# Tuning a minibinder against the UPF0102 protein A2Z77_06675

The starting design is an 85-residue minibinder that rests its third, fourth and fifth helices against the bacterial UPF0102 protein A2Z77_06675. All structures and effects on binding described here are computed estimates, not measurements.

Target sequence: MNRQEVGKLGEKLAQKFLKKRGYRIRETGFRCRHGEIDIIAQKKDCLVFVEVRTKSNLNFGTPEESITQAKKEKLIASALTYTTTHQDLPSLWRIDVVAIELDDKGKTKRIELIENAVEQVSRSDC

Starting binder: SAEKILEEAIEKFEKKGDEKKASILKKALALYPEGKYDSIFSHLSEQRGSNSYDGFKALQKISGKSEKEIAEEALEYLIRFLANQ

The predicted pose of the binder on its target:
Amino acid sequence: MNRQEVGKLGEKLAQKFLKKRGYRIRETGFRCRHGEIDIIAQKKDCLVFVEVRTKSNLNFGTPEESITQAKKEKLIASALTYTTTHQDLPSLWRIDVVAIELDDKGKTKRIELIENAVEQVSRSDC
Amino acid sequence: SAEKILEEAIEKFEKKGDEKKASILKKALALYPEGKYDSIFSHLSEQRGSNSYDGFKALQKISGKSEKEIAEEALEYLIRFLANQ
């Protein structure tokens, strides 16, 4: 599988994984001028912006390893853009990461959810 | 102007008897002419969730807009948010 196919499979797997954990998918593939958000979901009264990180390489390293500061800023700005341009949203929001490791055949080796993976200064997260 | 937009929105909520929403906008109106834009971001995050403060700061940084310009966008959003509650 090429990189695009791995990414698309990872996002499909993440959506199924999140649904089983009580997340309701609101939108996928949100783009704005500041960046992109892979999955926008809701769990109870929390709006959750999800970054999906998928690796299919046998090299060392993990998909949940640190996100660059520049990427964090784009995720936060994109999340705010969504909240300021959409209606009927929960008041509280957070950013989660779904880390997926695939084998060479595209079979899932591991899926992990990291809640609140991009923490902000403020406290009142869900 | 942002002040006029706020004043009009305050009047609309007062006419509907929604004193809570009018009060929220009145606090924003008190802060904006003073140039207290960080306080506006904090005020909005109290209404919309704590992450909004960092979001406006990140948006300002990435967009290159002035803090005043971002604050004006935040005020317009606050009005729409309250209207849809």

Helix 4 supplies most of the interface. Its F56, A58, L59 and I62 lie along a helical stretch of the target that includes E73, I76 and L80, while its N51 and D54 hydrogen-bond to the backbones of target W93 and V121, respectively. From helix 3, binder R48 reaches the target loop at P90 and S91. From helix 5, binder Y77 and R80 meet target T84.

Each round mutates the running best and is judged against it.

## Round 1: S50P

Modelled with the target, the S50P variant appears to be a stronger binder and becomes the running best. In helix 4, serine hydrogen-bonds to target D125 and the S124 backbone. Proline gives up those bonds, keeps touching target R123 and adds a nonpolar contact with L92. The pose shifts, and binder N51 gains a hydrogen bond to the target V121 backbone. Proline's rigid ring may favor this new seating.

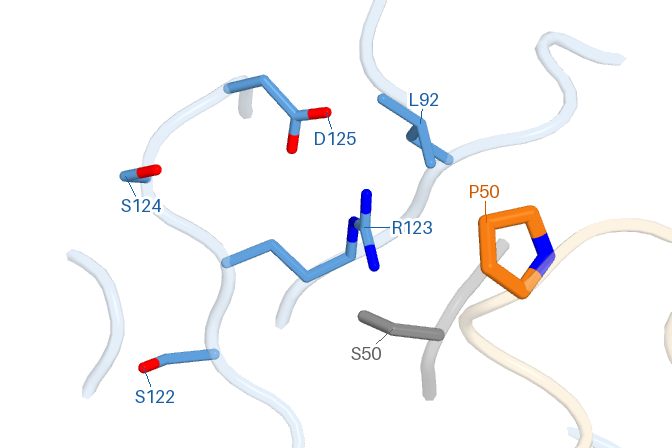
Binder S50P, with the old side chain gray, the new one orange, and target L92, S122, R123, S124 and D125 blue. These views use one predicted model apiece and draw its polar contacts as dashes; the text goes by what most predictions agree on, which may be fewer bonds.

## Round 2: L59V/Y77K

With L59V/Y77K, predicted binding drops sharply, and the pair is discarded. Binder L59 in helix 4 lies against target E73. Binder Y77 in helix 5 hydrogen-bonds to target H34 and T81 and covers L80 and T84. The variant cannot be placed reliably. Valine shortens one side chain and lysine replaces an aromatic ring with a flexible, charged chain, so either could be responsible.

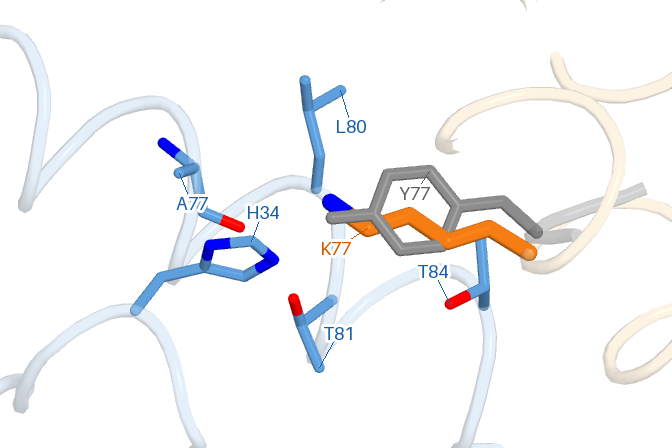
Y77K, laid onto the earlier design's pose, near target H34, L80, T81 and T84.

## Round 3: A58P

The computed verdict on A58P is greatly reduced binding, so alanine stays. It sits within helix 4, touching target Q120, whereas the proline variant finds no convincing position on the target. Proline lacks the backbone NH needed for helical hydrogen bonding. That probably matters much more here than at position 50, nearer the start of the helix.

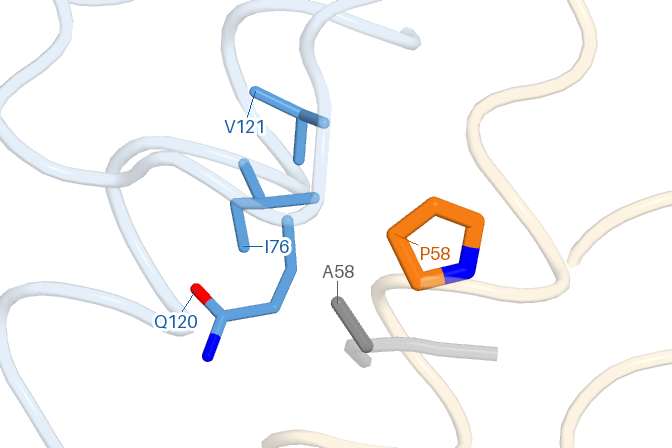
A58P beside target I76, Q120 and V121.

## Round 4: L44F/E73W

With L44F/E73W, predicted binding comes out far stronger than for the running best, and both mutations are carried forward. Neither original binder residue has a lasting contact with the target. Now F44 in helix 3 rests on target T84, while W73 in helix 5 hydrogen-bonds to target H34 and lies against H34 and L80. The large rings plausibly reach surface that was left uncovered, though this round cannot divide the credit.

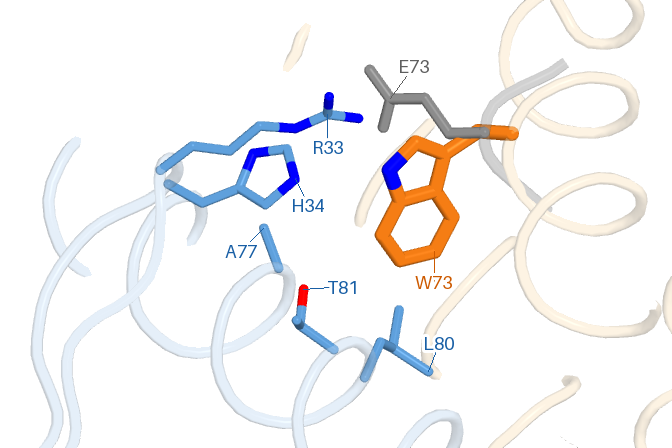
Binder E73W among target R33, H34, A77, L80 and T81.

## Round 5: F44T

F44T is predicted to weaken binding severely and is dropped. It removes the ring that meets target T84, and no dependable pose remains. Small, polar threonine probably cannot span the gap, and its branched shape suits helices poorly. Position 44 evidently matters, although this does not tell us how much phenylalanine gains over leucine.

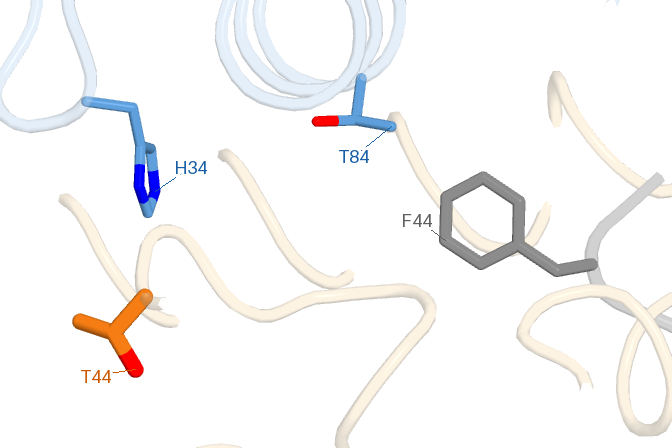
F44T, superimposed on the earlier design's pose, with target H34 and T84.

## Round 6: D54E

The D54E change seems to hurt modelled binding and is not kept. In the running best, this helix 4 aspartate forms a salt bridge with target R123. Glutamate only grazes target Q120, V121 and R123, and binder W73 loses its hydrogen bond to target H34. Since the charge is unchanged, the extra methylene may simply put the carboxylate out of position.

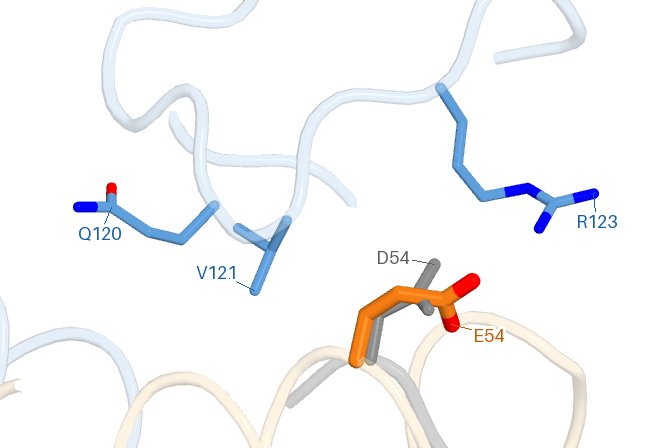
D54E next to target Q120, V121 and R123.

## Round 7: L59Y/S63D

The modelled L59Y/S63D variant looks like a much weaker binder and is set aside. Both original helix 4 residues touch target E73, and binder L59 also meets target A77. The variant's placement is too uncertain to read contacts from. Tyrosine may be too bulky, or aspartate may be repelled by the target glutamate, but the effects cannot be separated.

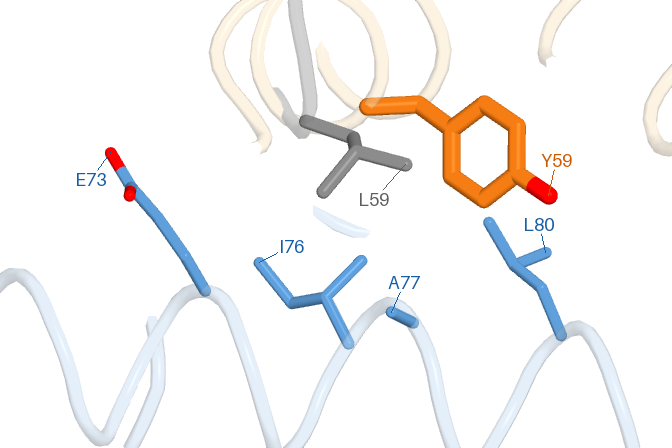
L59Y facing target E73, I76, A77 and L80.

## Round 8: F56V

For F56V, expected binding goes down steeply, so phenylalanine remains. Its ring extends from helix 4 onto target L80, which valine hardly reaches. A new contact between binder R48 and target T84 does not compensate. The likely cost is poorer burial of the hydrophobic leucine, perhaps compounded by valine's weaker preference for helices.

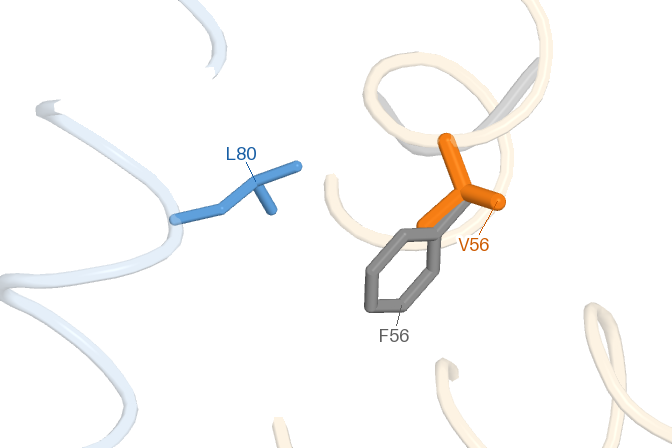
F56V opposite target L80.

## Round 9: S63H/W73M

The verdict on S63H/W73M is a large loss of predicted binding, and the running best stands. Binder S63 sits against target E73, and binder W73 engages target H34 and L80. The variant yields no trustworthy arrangement. Methionine lacks tryptophan's flat ring and NH donor, while histidine might crowd the serine's site. Both variants that alter position 63 fare badly, but each carries another mutation.

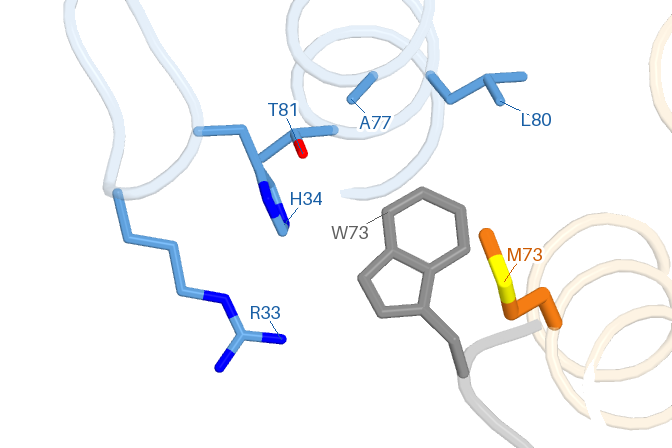
W73M with target R33, H34, A77, L80 and T81.

## Round 10: R48A/F81H

With R48A/F81H, computed binding is weaker than for the running best, and neither mutation is retained. In helix 3, arginine hydrogen-bonds to the target T83 backbone, whereas alanine merely brushes S91. In helix 5, histidine keeps phenylalanine's contact with target T84 but offers a more polar ring. Binder W73 also loses its bond to target H34. Either substitution could account for the decline.

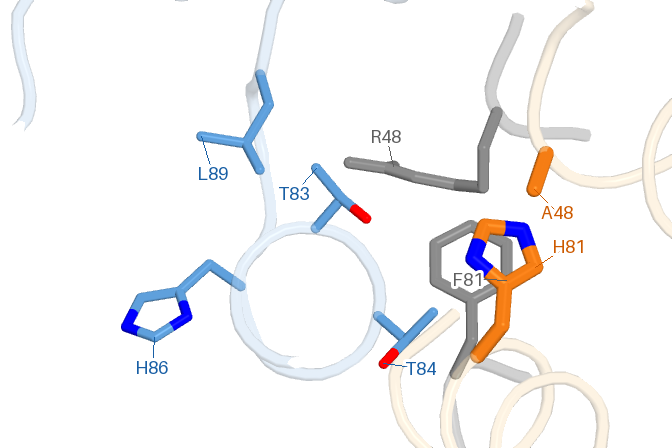
R48A/F81H near target T83, T84, H86 and L89.

## Round 11: D54Y

D54Y weakens predicted binding, so aspartate stays. Tyrosine lies against target V121 and R123 but cannot form the salt bridge, and the bond from binder W73 to target H34 again disappears. Together with D54E, this suggests that the position benefits from a side chain that is both short and acidic.

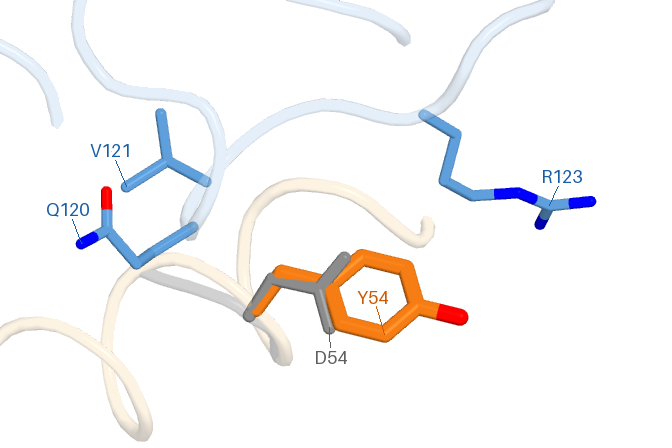
D54Y alongside target Q120, V121 and R123.

## Round 12: R48L

The R48L change seems to do little to modelled binding, and the running best keeps arginine. Leucine trades the hydrogen bond to the target T83 backbone for contact with T84. Either that bond contributes little or the new packing offsets its loss. This tolerance hints that F81H is the costlier half of round 10.

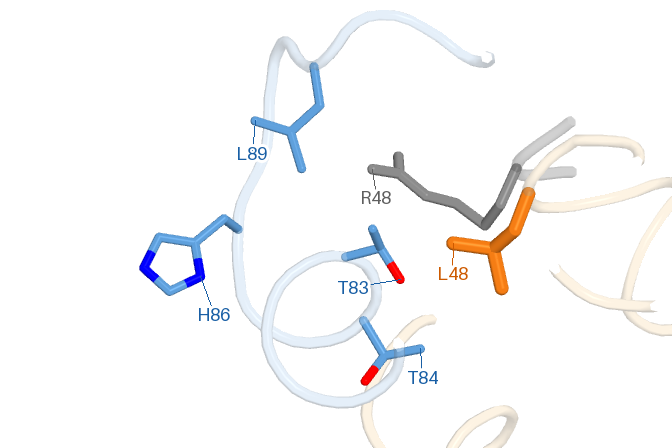
R48L beside target T83, T84, H86 and L89.

## Round 13: P50E/N84Y

In the modelled complex, P50E/N84Y appears to be a far weaker binder and is rejected. Glutamate exchanges proline's contact with target L92 for a salt bridge to R123. In helix 5, tyrosine retains the backbone hydrogen bond to target Q87 and adds contact with T85. These apparently useful contacts do not explain the result. Losing proline's rigidity is one possibility, but neither mutation is tested alone.

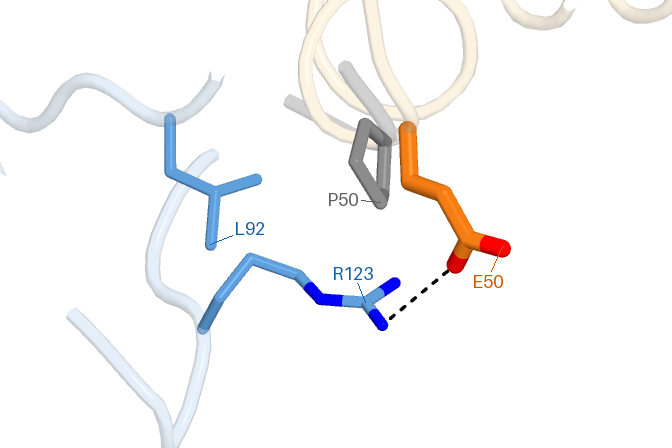
P50E with target L92 and R123.

## Round 14: F81L

With F81L, predicted binding falls a long way, and phenylalanine is retained. Leucine still touches target T84, but contacts elsewhere rearrange: binder P50 and N51 leave target L92, and the proline moves onto target T83 and L89. A flat ring at position 81 may help set the binder's orientation, which would fit the milder loss for the variant containing histidine.

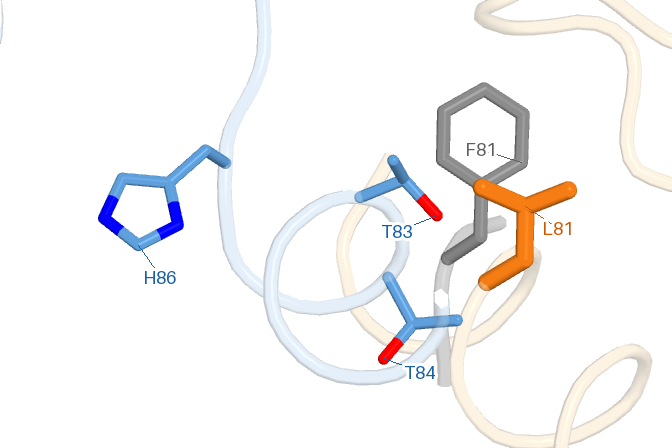
F81L near target T83, T84 and H86.

## Round 15: G55A

The computed verdict on G55A is improved binding, making this the new running best. In helix 4, glycine only skims target I76, L80, W93 and V121. Alanine's methyl group settles against L80 and W93 in that hydrophobic patch. Binder Y77 also gains contact with target L80, while binder W73 loses it. Alanine probably fills a small gap and may also steady the helix.

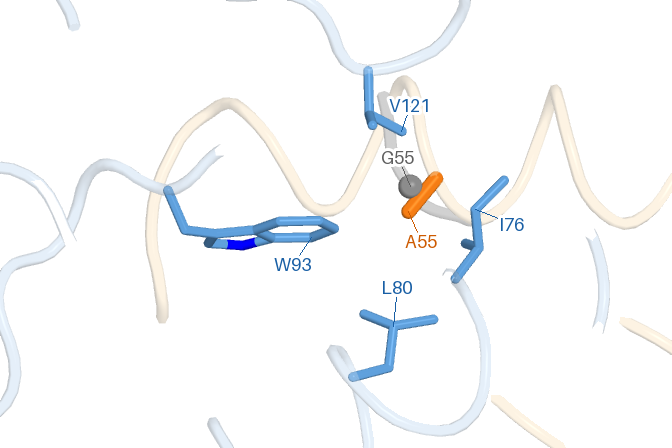
G55A among target I76, L80, W93 and V121.

## Round 16: R48S

With R48S, expected binding comes out about equal to the running best, which stays as it is. Arginine now hydrogen-bonds to the backbones of target T83 and P90, whereas serine makes only glancing contact with S91. As with leucine, losing arginine's bonds costs little, perhaps because water satisfies those backbone groups about as well.

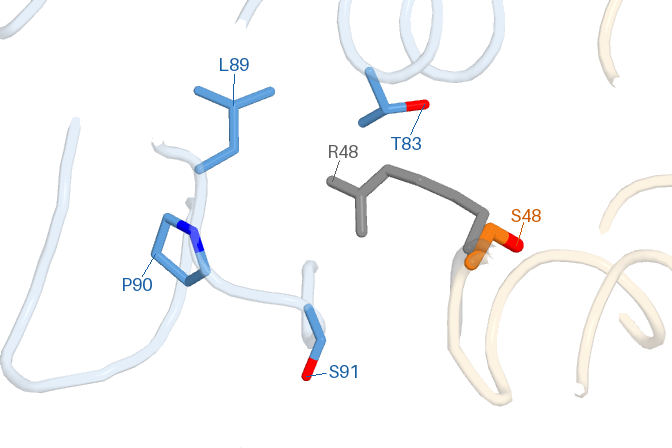
R48S next to target T83, L89, P90 and S91.

## Round 17: N84Q

N84Q leaves predicted binding essentially unchanged and is not adopted. Near the end of helix 5, glutamine replaces asparagine's hydrogen bond to the target T84 backbone with packing against T85. The bond from the binder's own backbone to target Q87 persists, which may explain why a similar amide is tolerated.

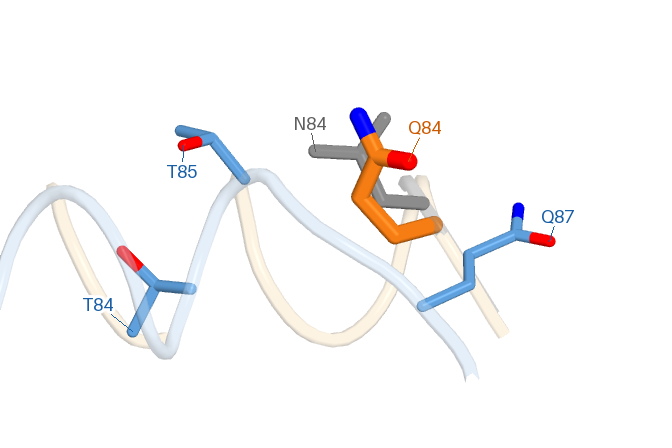
Binder N84Q beside target T84, T85 and Q87.

## The final design: L44F/S50P/G55A/E73W

The best design of the series combines L44F, S50P, G55A and E73W. It is predicted to bind far better than the start, with a confidently modelled interface.

Final binder: SAEKILEEAIEKFEKKGDEKKASILKKALALYPEGKYDSIFSHFSEQRGPNSYDAFKALQKISGKSEKEIAEWALEYLIRFLANQ

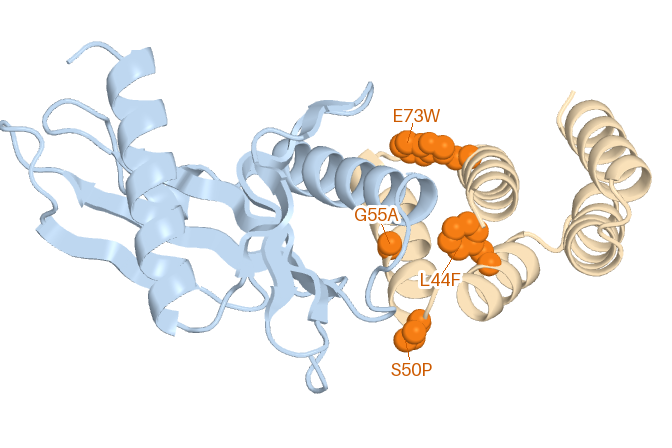
The whole final complex, with the target pale blue, the binder pale orange and the side chains that differ from the start as orange spheres.

## What this target wants from a binder

The predictions favor aromatic side chains over the target's helical face: binder F56 on target L80, and binder F44 and F81 on target T84. Smaller, nonaromatic replacements are very costly at each position. Binder W73 against target H34, and Y77 hydrogen-bonded to target H34 and T81, also look valuable, though their evidence comes from paired mutations.

Along binder helix 4, the predictions favor a close fit: proline at 50 against target L92, alanine at 55 against target L80 and W93, and aspartate at 54, even though its salt bridge is not among the final design's steady contacts. Binder N51 bonds to the target backbone but is never varied. Keeping binder L59 and S63 is prudent, although neither is changed alone.

Binder position 48 tolerates leucine or serine, and position 84 accepts glutamine. The changes to avoid are proline in the middle of helix 4, longer side chains at 54, and loss of the aromatic rings at the interface.